# Reading a nanobody interface with diguanylate cyclase

The target is a diguanylate cyclase from Gammaproteobacteria.

Target sequence: MQYVTTPPLSLIAIDLDHFKAINDQYNHQVGDAVLKEFVHLVQKLLRPSDLLSRTGGEEFAVLLPDTDLEEAGQIAERLRQRLEHCVLAVERQQIRVTISLGVAQYHHPNETIKDWFNSADTLLYRAKRNGRNRVEVEPH

Starting nanobody, numbered sequentially along its chain: QVQLVESGGALVQPGGSLRLSCAASGFTDGILLIRWYRQAPGKEREWVAGMIPIFDSTSYEDSVKGRFTISRDDARNTVYLQMNSLKPEDTAVYYCNVFSNLEYWGQGTQVTVSS

Modelled complex:
């Protein structure tokens, strides 16, 4: 026999700010190393049960089980702040990079997974248009 | 109807291997998140492993890293947990957990590691 629950579930969509400029200024090898260091830093800040995924070239998503919107927003801001205050030592370079983040909670039963992902992406886009290096959280 | 059916639990000696299966059917929305949990007698249920199929991302609890592998066979709608180098502390009921439109739990399969 099986059963069903509806615990909170949140998503953080992430882009590295000006990542193309890093590849242009240095090379793709440096850019790849920046992505690797970014992943290591984020994974240290997440619980093992949270899932970080690369969704594009410089795009990432974090799935946060058992996490409501307020908690997810706090996690996103902690990630943003840690990156902002960090210097990445990669390939004998010292590189600063920031991230933009969009945060959305999955809303049962009126939202599809696709709509939920699209909401986080729209908020991420807003963060980028509003100056980058910022978190946008869906309104209540 | 959504159904999750676990199988493959058995009694095995320390150092042995098992592969657990979770047959998933009846999902009309895509499967977003697949997880394995376990619960030892007298303990709270604990997360063991997870994956996001569309991104092919996996993660593992520290005590099982390098020994356990979560995977999926899309053609058979089946999720697996390959468990190698089994230890007595791995003894537990193992639960399949799937998030699609809701969070669904299987009924569990017993794994016992003992000489």
């Amino acid at each position: 026999m099986q059963y069903v629950t509806t615990p909170p579930l949140s998503l953080i969509a992430i882009d590295l700010d000006h990542f193309k400029a890093i590849n242009d200024q240095y090379n793709h090898q440096v850019g790849d190393a920046v992505l690797k260091e970014f992943v290591h830093l984020v994974q240290k800040l997440l619980r093992p049960s949270d899932l970080l995924s690369r969704t594009g070239g410089e795009e990432f998503a974090v799935l946060l089980p058992d996490t409501d919107l307020e908690e997810a927003g706090q996690i996103a801001e902690r990630l943003r702040q840690r990156l902002e205050h960090c210097v990445l030592a990669v390939e004998r370079q010292q590189i600063r990079v920031t991230i933009s983040l969009g945060v959305a909670q999955y809303h049962h039963p009126n939202e599809t997974i696709k709509d939920w992902f699209n909401s986080a992406d729209t908020l991420l886009y807003r963060a980028k248009r509003n100056g980058r290096n910022r978190v946008e959280v869906e309104p209540h | 109807q959504v159904q999750l059916v676990e199988s493959g639990g058995a009694l095995v000696q320390p150092g042995g291997s098992l592969r657990l299966s979770c047959a998933a059917s009846g999902f009309t929305d895509g499967i977003l998140l697949i997880r394995w949990y376990r619960q030892a007698p007298g303990k709270e249920r604990e997360w063991v492993a997870g994956m996001i199929p569309i991104f092919d991302s996996t993660s593992y609890e520290d005590s099982v890293k390098g020994r356990f592998t979560i995977s999926r066979d899309d053609a058979r709608n089946t999720v697996y947990l390959q468990m190698n180098s089994l230890k007595p502390e791995d003894t537990a009921v193992y639960y399949c957990n799937v998030f699609s439109n809701l969070e669904y739990w299987g009924q569990g399969t017993q794994v016992t590691v003992s000489s």

All structures and outcomes here are computed predictions, and none has been checked by experiment.

## Side chains of CDR3 and CDR2

Problem: The starting nanobody is the first reference. Its CDR3 residue Phe99 rests against target Leu9 and Tyr106. Is F99V predicted to be favourable or unfavourable for binding?

Solution: Unfavourable. Val99 only grazes target Leu9, probably because it lacks the ring's reach. Contacts also shift elsewhere, including lost hydrogen bonds to target Gln2 and Tyr3.

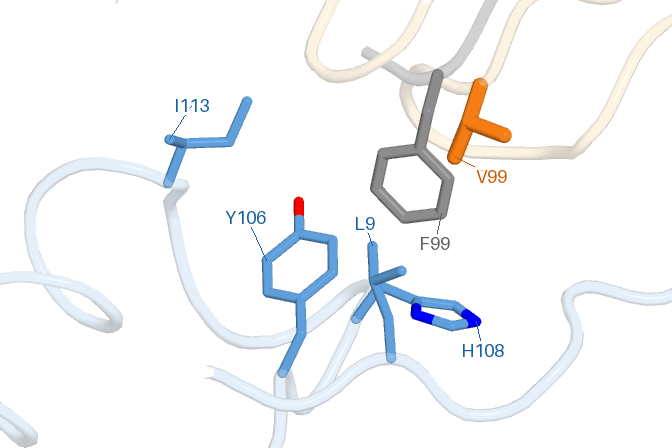
F99V near target Leu9, Tyr106, His108 and Ile113, with the old side chain gray, the new one orange and target residues blue. Here and below, any dashes link polar atoms that lie close in one sampled model; the text counts only contacts that most of the models share.

Problem: In CDR2, Ile52 touches target Leu51 and Leu63. Is it correct to say that I52V outperforms the reference in predicted binding?

Solution: Correct; this design becomes the reference. Val52 keeps target Leu51 and gives up Leu63, while binder Phe55 gains target Ala61. The smaller residue may let the loop settle more comfortably.

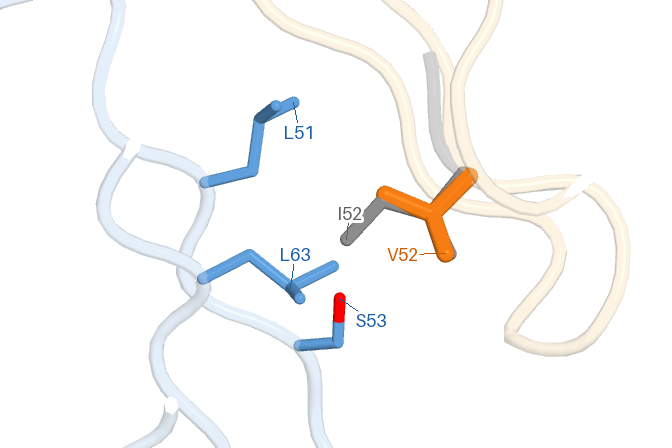
I52V beside target Leu51, Ser53 and Leu63.

Problem: Binder Phe99 now meets target His108 as well as Leu9 and Tyr106. Can the F99I design out-bind the reference in the model?

Solution: No, it falls short. Ile99 merely brushes target Leu9, which suggests that hydrophobic character alone cannot replace the ring.

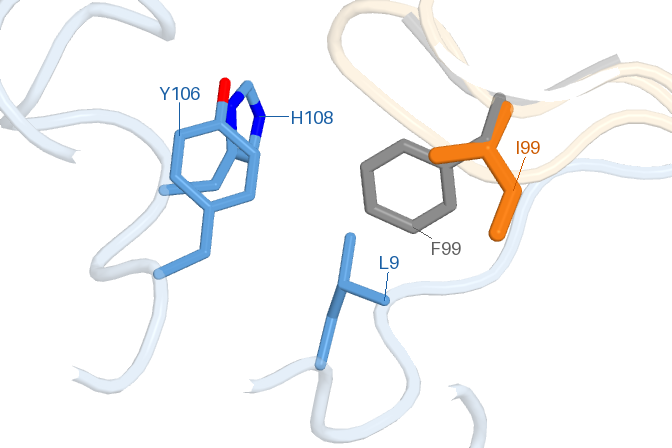
F99I with target Leu9, Tyr106 and His108.

Problem: The backbone of Asn101 in CDR3 hydrogen-bonds to target His108. Is N101G expected to be favourable or unfavourable for binding?

Solution: Neither; it looks neutral, and Asn101 stays. Gly101 loses the bond and lightly touches target Tyr106, His108 and Ile113. Binder Leu102 replaces Phe99 against target His108, so the loop may simply accommodate the change.

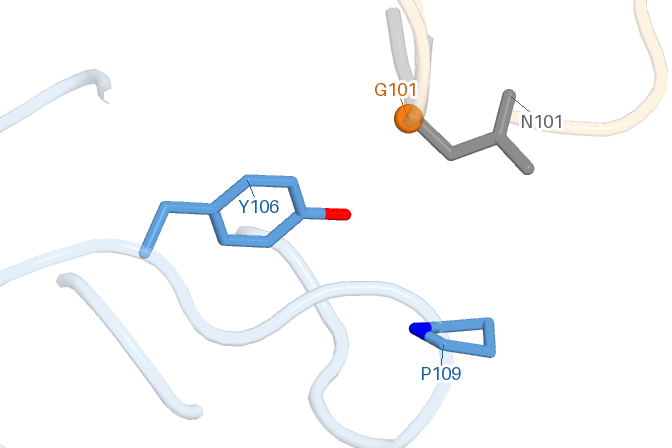
N101G near target Tyr106 and Pro109.

Problem: F99S puts a serine where the binder's ring meets target Leu9, Tyr106 and His108. Is it correct to expect better binding than the reference?

Solution: Incorrect; it is predicted to underperform by a wide margin. Ser99 makes no lasting target contact and seems both too short and too polar for this patch.

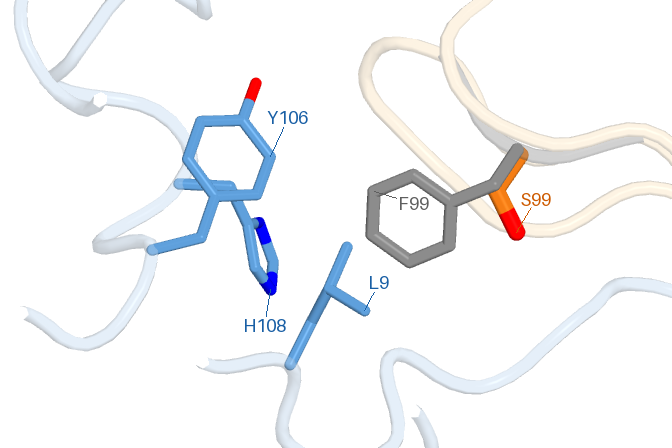
F99S beside target Leu9, Tyr106 and His108.

Problem: Phe55 in CDR2 lies against target Ser53, Thr55, Ala61 and Phe117. Can the F55M design be expected to out-bind the reference?

Solution: No, it roughly ties and is not kept. Met55 trades target Thr55 for Leu63, and its backbone hydrogen-bonds to target Ser53. Binder Arg35 also gains a salt bridge to target Asp66. A long, flexible hydrophobic chain can apparently stand in for this ring.

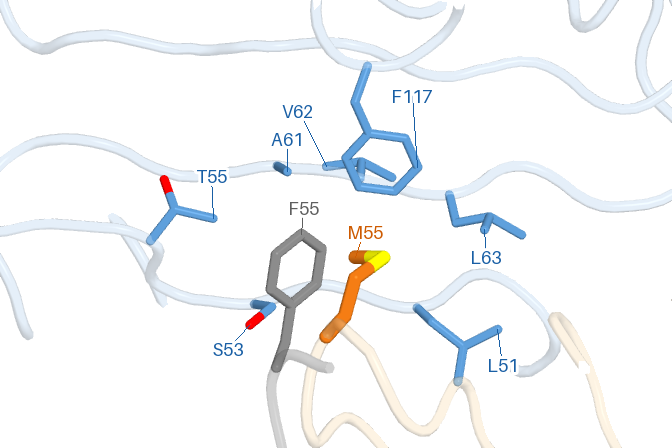
F55M among target Ser53, Thr55, Ala61, Leu63 and Phe117.

Problem: F99V returns, now alongside Val52, removing the binder ring that touches target Leu9, Tyr106 and His108. Is its predicted effect on binding favourable or unfavourable?

Solution: Unfavourable. Val99 again hardly reaches target Leu9. New contacts from binder Tyr104 to target Tyr3 and from binder Trp105 to target Gln2 do not appear to compensate.

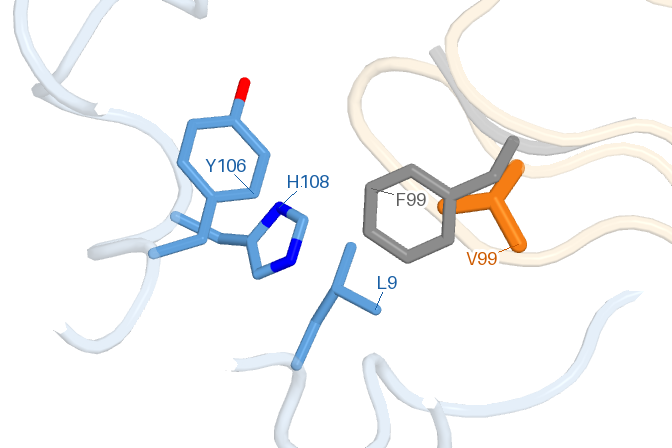
F99V with target Leu9, Tyr106 and His108.

Problem: F55Q places an amide where binder Phe55 meets target Ser53, Thr55, Ala61 and Phe117. Is it correct to say that this design outperforms the reference in modelled binding?

Solution: Incorrect; it does far worse, and no reliable bound arrangement emerges. Glutamine is about as long as the tolerated methionine, so polarity is the likely difficulty.

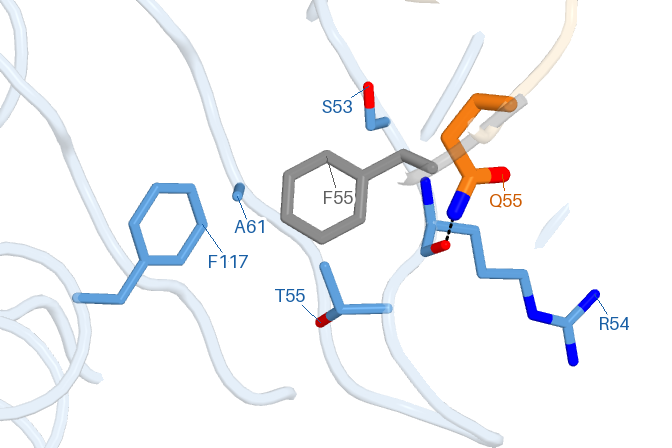
F55Q near target Ser53, Thr55, Ala61 and Phe117.

## Sites across the three CDRs

Problem: Arg35 in CDR1 makes only glancing contact with target Pro65. Can the R35G design out-bind the reference in the model?

Solution: No, it falls far short, and its placement on the target becomes uncertain. The old contact does not explain this. Arginine may complement nearby target Asp66, or glycine may loosen the nanobody's own structure.

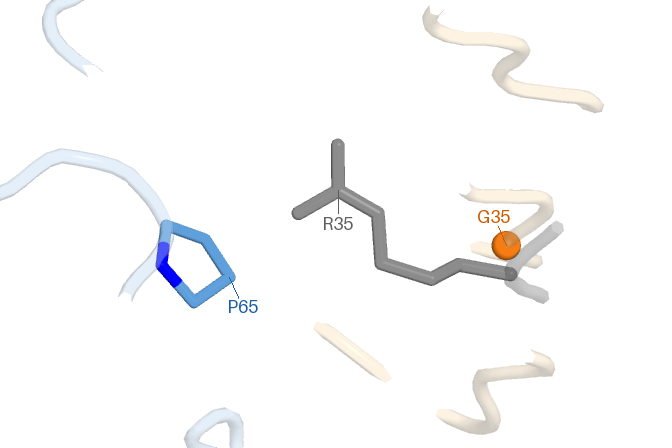
R35G beside target Pro65.

Problem: N101W replaces the CDR3 asparagine whose backbone bonds to target His108. Is the edit predicted to be favourable or unfavourable for binding?

Solution: Strongly unfavourable, with no dependable complex to inspect. Since glycine is tolerated here, the site plausibly lacks room for a bulky indole.

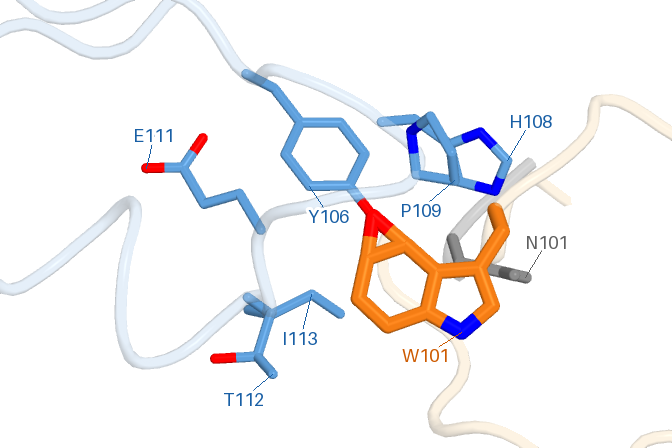
N101W among target Tyr106, His108, Pro109 and Ile113.

Problem: Gly50 in CDR2 just skims target Leu51. Is it correct to expect the G50K design to bind better than the reference?

Solution: Incorrect; it is predicted to do much worse and cannot be placed with confidence. A long, charged side chain probably crowds the space next to the target's hydrophobic Leu51.

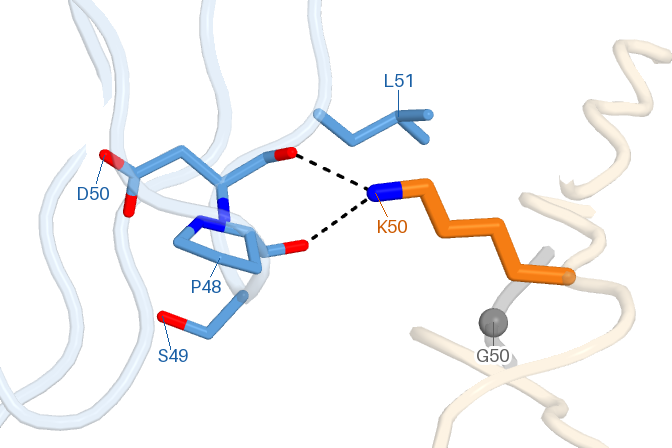
G50K near target Pro48, Ser49, Asp50 and Leu51.

Problem: Tyr104 in CDR3 leans on target Val4. Can the Y104I design be expected to out-bind the reference?

Solution: No, it falls short. Ile104 loses target Val4 and only grazes Tyr3. A flat ring may cover this target strand better than a branched chain does.

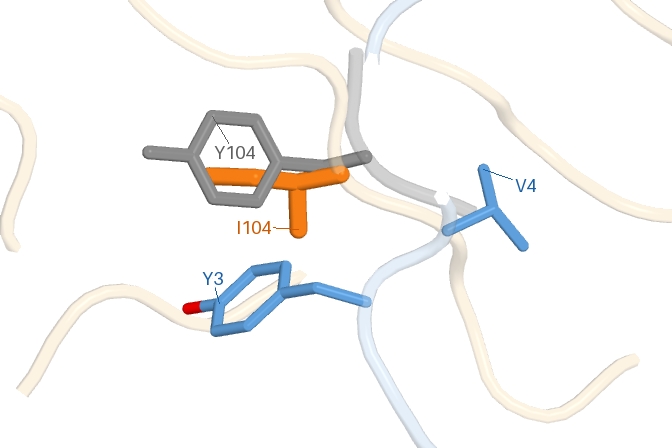
Y104I with target Tyr3 and Val4.

## CDR2 and CDR1 against the target's strands and helix

Problem: F55L swaps leucine for the CDR2 ring that contacts target Ser53, Thr55, Ala61 and Phe117. Is this favourable or unfavourable for predicted binding?

Solution: Unfavourable. Leu55 keeps target Ser53, Ala61 and Phe117, and its backbone hydrogen-bonds to Ser53. Like methionine it loses target Thr55, but it does not gain Leu63, so shorter reach may account for the difference.

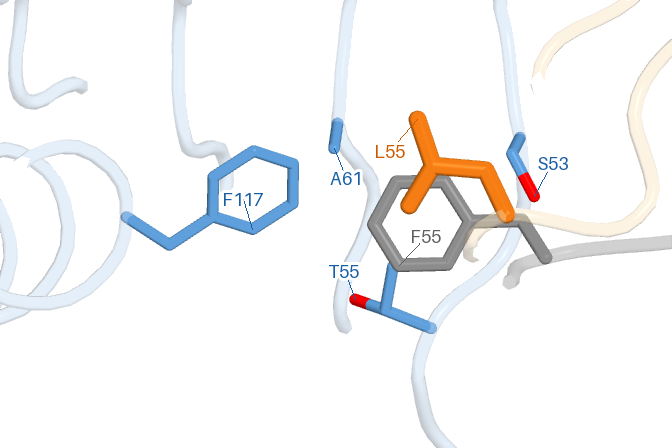
F55L beside target Ser53, Thr55, Ala61 and Phe117.

Problem: Leu32 in CDR1 nestles among target Leu63, Ile113, Trp116 and Phe117. Is it correct to say that L32V outperforms the reference in computed binding?

Solution: Incorrect; performance is on par, and Leu32 stays. Val32 loses target Phe117 but holds the rest of this hydrophobic cluster, which seems to suffice.

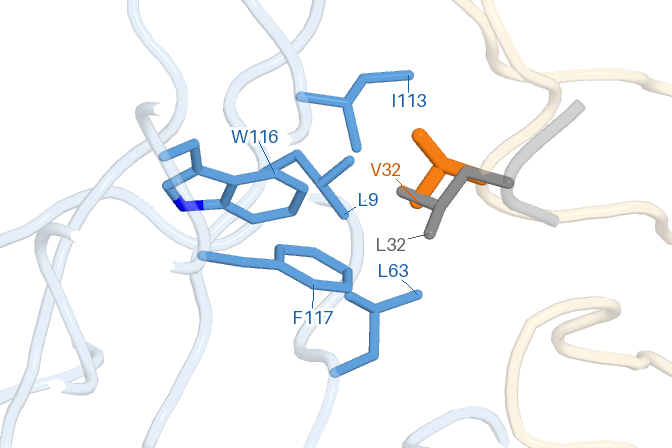
L32V among target Leu63, Ile113, Trp116 and Phe117.

Problem: F55W enlarges the binder ring lying against target Ser53, Thr55, Ala61 and Phe117. Can this design out-bind the reference in the model?

Solution: Yes, it can, and Trp55 joins Val52 in the reference. It gives up target Thr55 but adds Leu11 and Leu63, probably filling the hydrophobic surface more completely. Binder Arg35 forms a salt bridge with target Asp66, although that also happens with the neutral F55M.

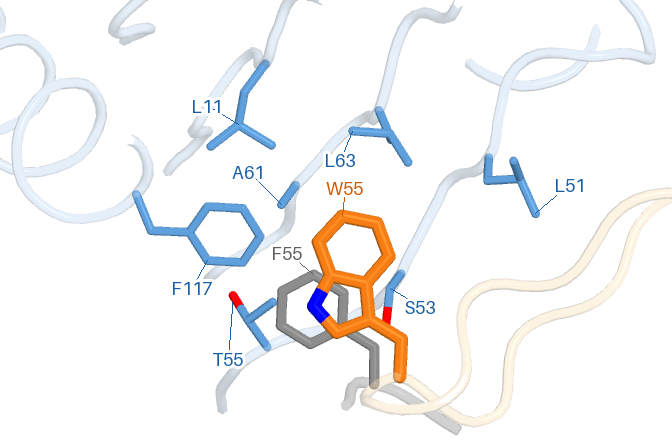
F55W with target Leu11, Ser53, Thr55, Ala61, Leu63 and Phe117.

Problem: Ser57 in CDR2 now only brushes target Leu51, Leu52 and Ser53. Is S57T expected to be favourable or unfavourable for binding?

Solution: Favourable, and the edit is carried into the reference. Thr57 sits against target Leu51, likely helped by its added methyl group.

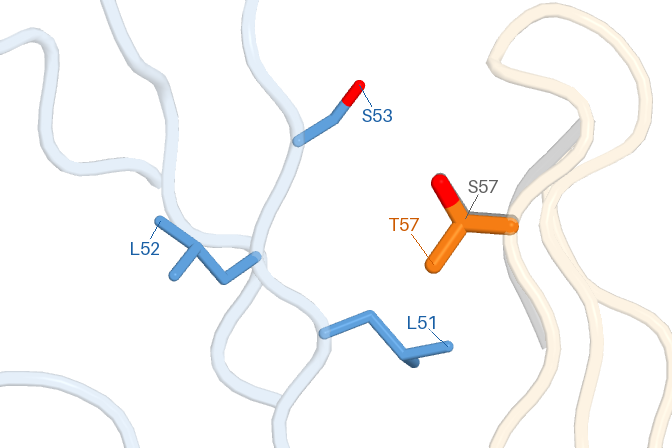
S57T near target Leu51, Leu52 and Ser53.

Problem: In this reference, binder Leu32 touches target Leu63, Ile113 and Trp116. Is it correct to say that L32W improves predicted binding?

Solution: Incorrect; it underperforms heavily. Trp32 keeps those partners and adds target Leu9, while binder Leu33 loses target Pro65. The contacts do not explain so large a drop, though the indole may strain a site suited to leucine or valine.

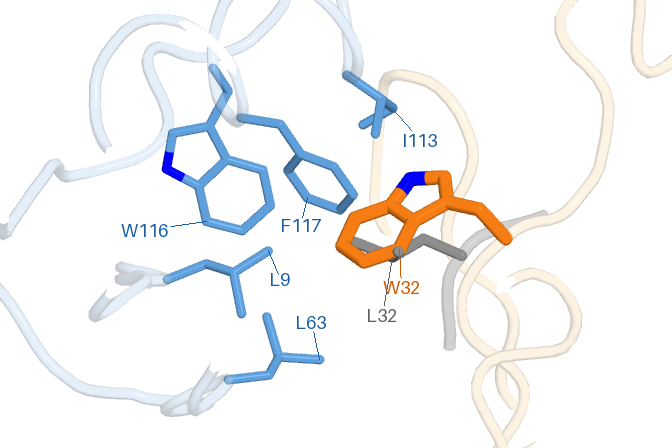
L32W among target Leu9, Leu63, Ile113, Trp116 and Phe117.

## The whole interface

The best design carries I52V+F55W+S57T and is predicted to bind far better than the starting nanobody.

Its sequence: QVQLVESGGALVQPGGSLRLSCAASGFTDGILLIRWYRQAPGKEREWVAGMVPIWDTTSYEDSVKGRFTISRDDARNTVYLQMNSLKPEDTAVYYCNVFSNLEYWGQGTQVTVSS

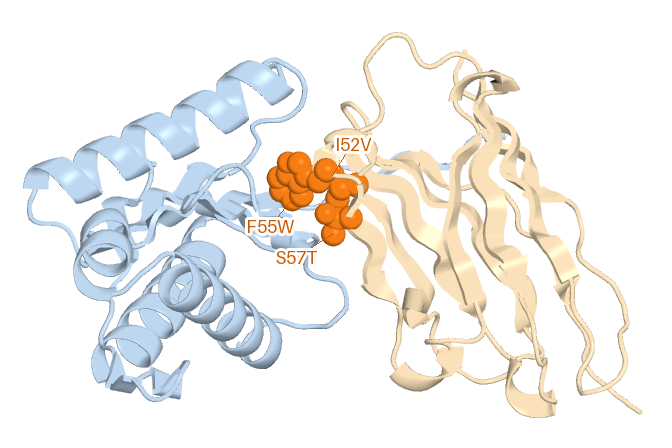
The whole complex, with the target pale blue, the binder pale orange and the side chains of I52V+F55W+S57T as orange spheres.

The predictions favour hydrophobic side chains sized to each site. In CDR2, that means a compact valine at 52 and threonine at 57 against target Leu51, with a broad aromatic at 55 spanning target Leu11, Ala61, Leu63 and Phe117. In CDR1, leucine or valine at 32 suits target Leu63, Ile113 and Trp116. In CDR3, the models prefer the ring of Phe99 against target Leu9, Tyr106 and His108, and that of Tyr104 against target Val4. On either side of Tyr104, binder Glu103 and Trp105 pair backbone to backbone with target Thr5 and Tyr3.

On the binder, the predictions argue against smaller nonaromatic residues at 99 and 104, glutamine or leucine at 55, and tryptophan at 32 or 101. They also favour keeping Arg35 and Gly50, where light contact with the target is no guarantee that an edit will be tolerated.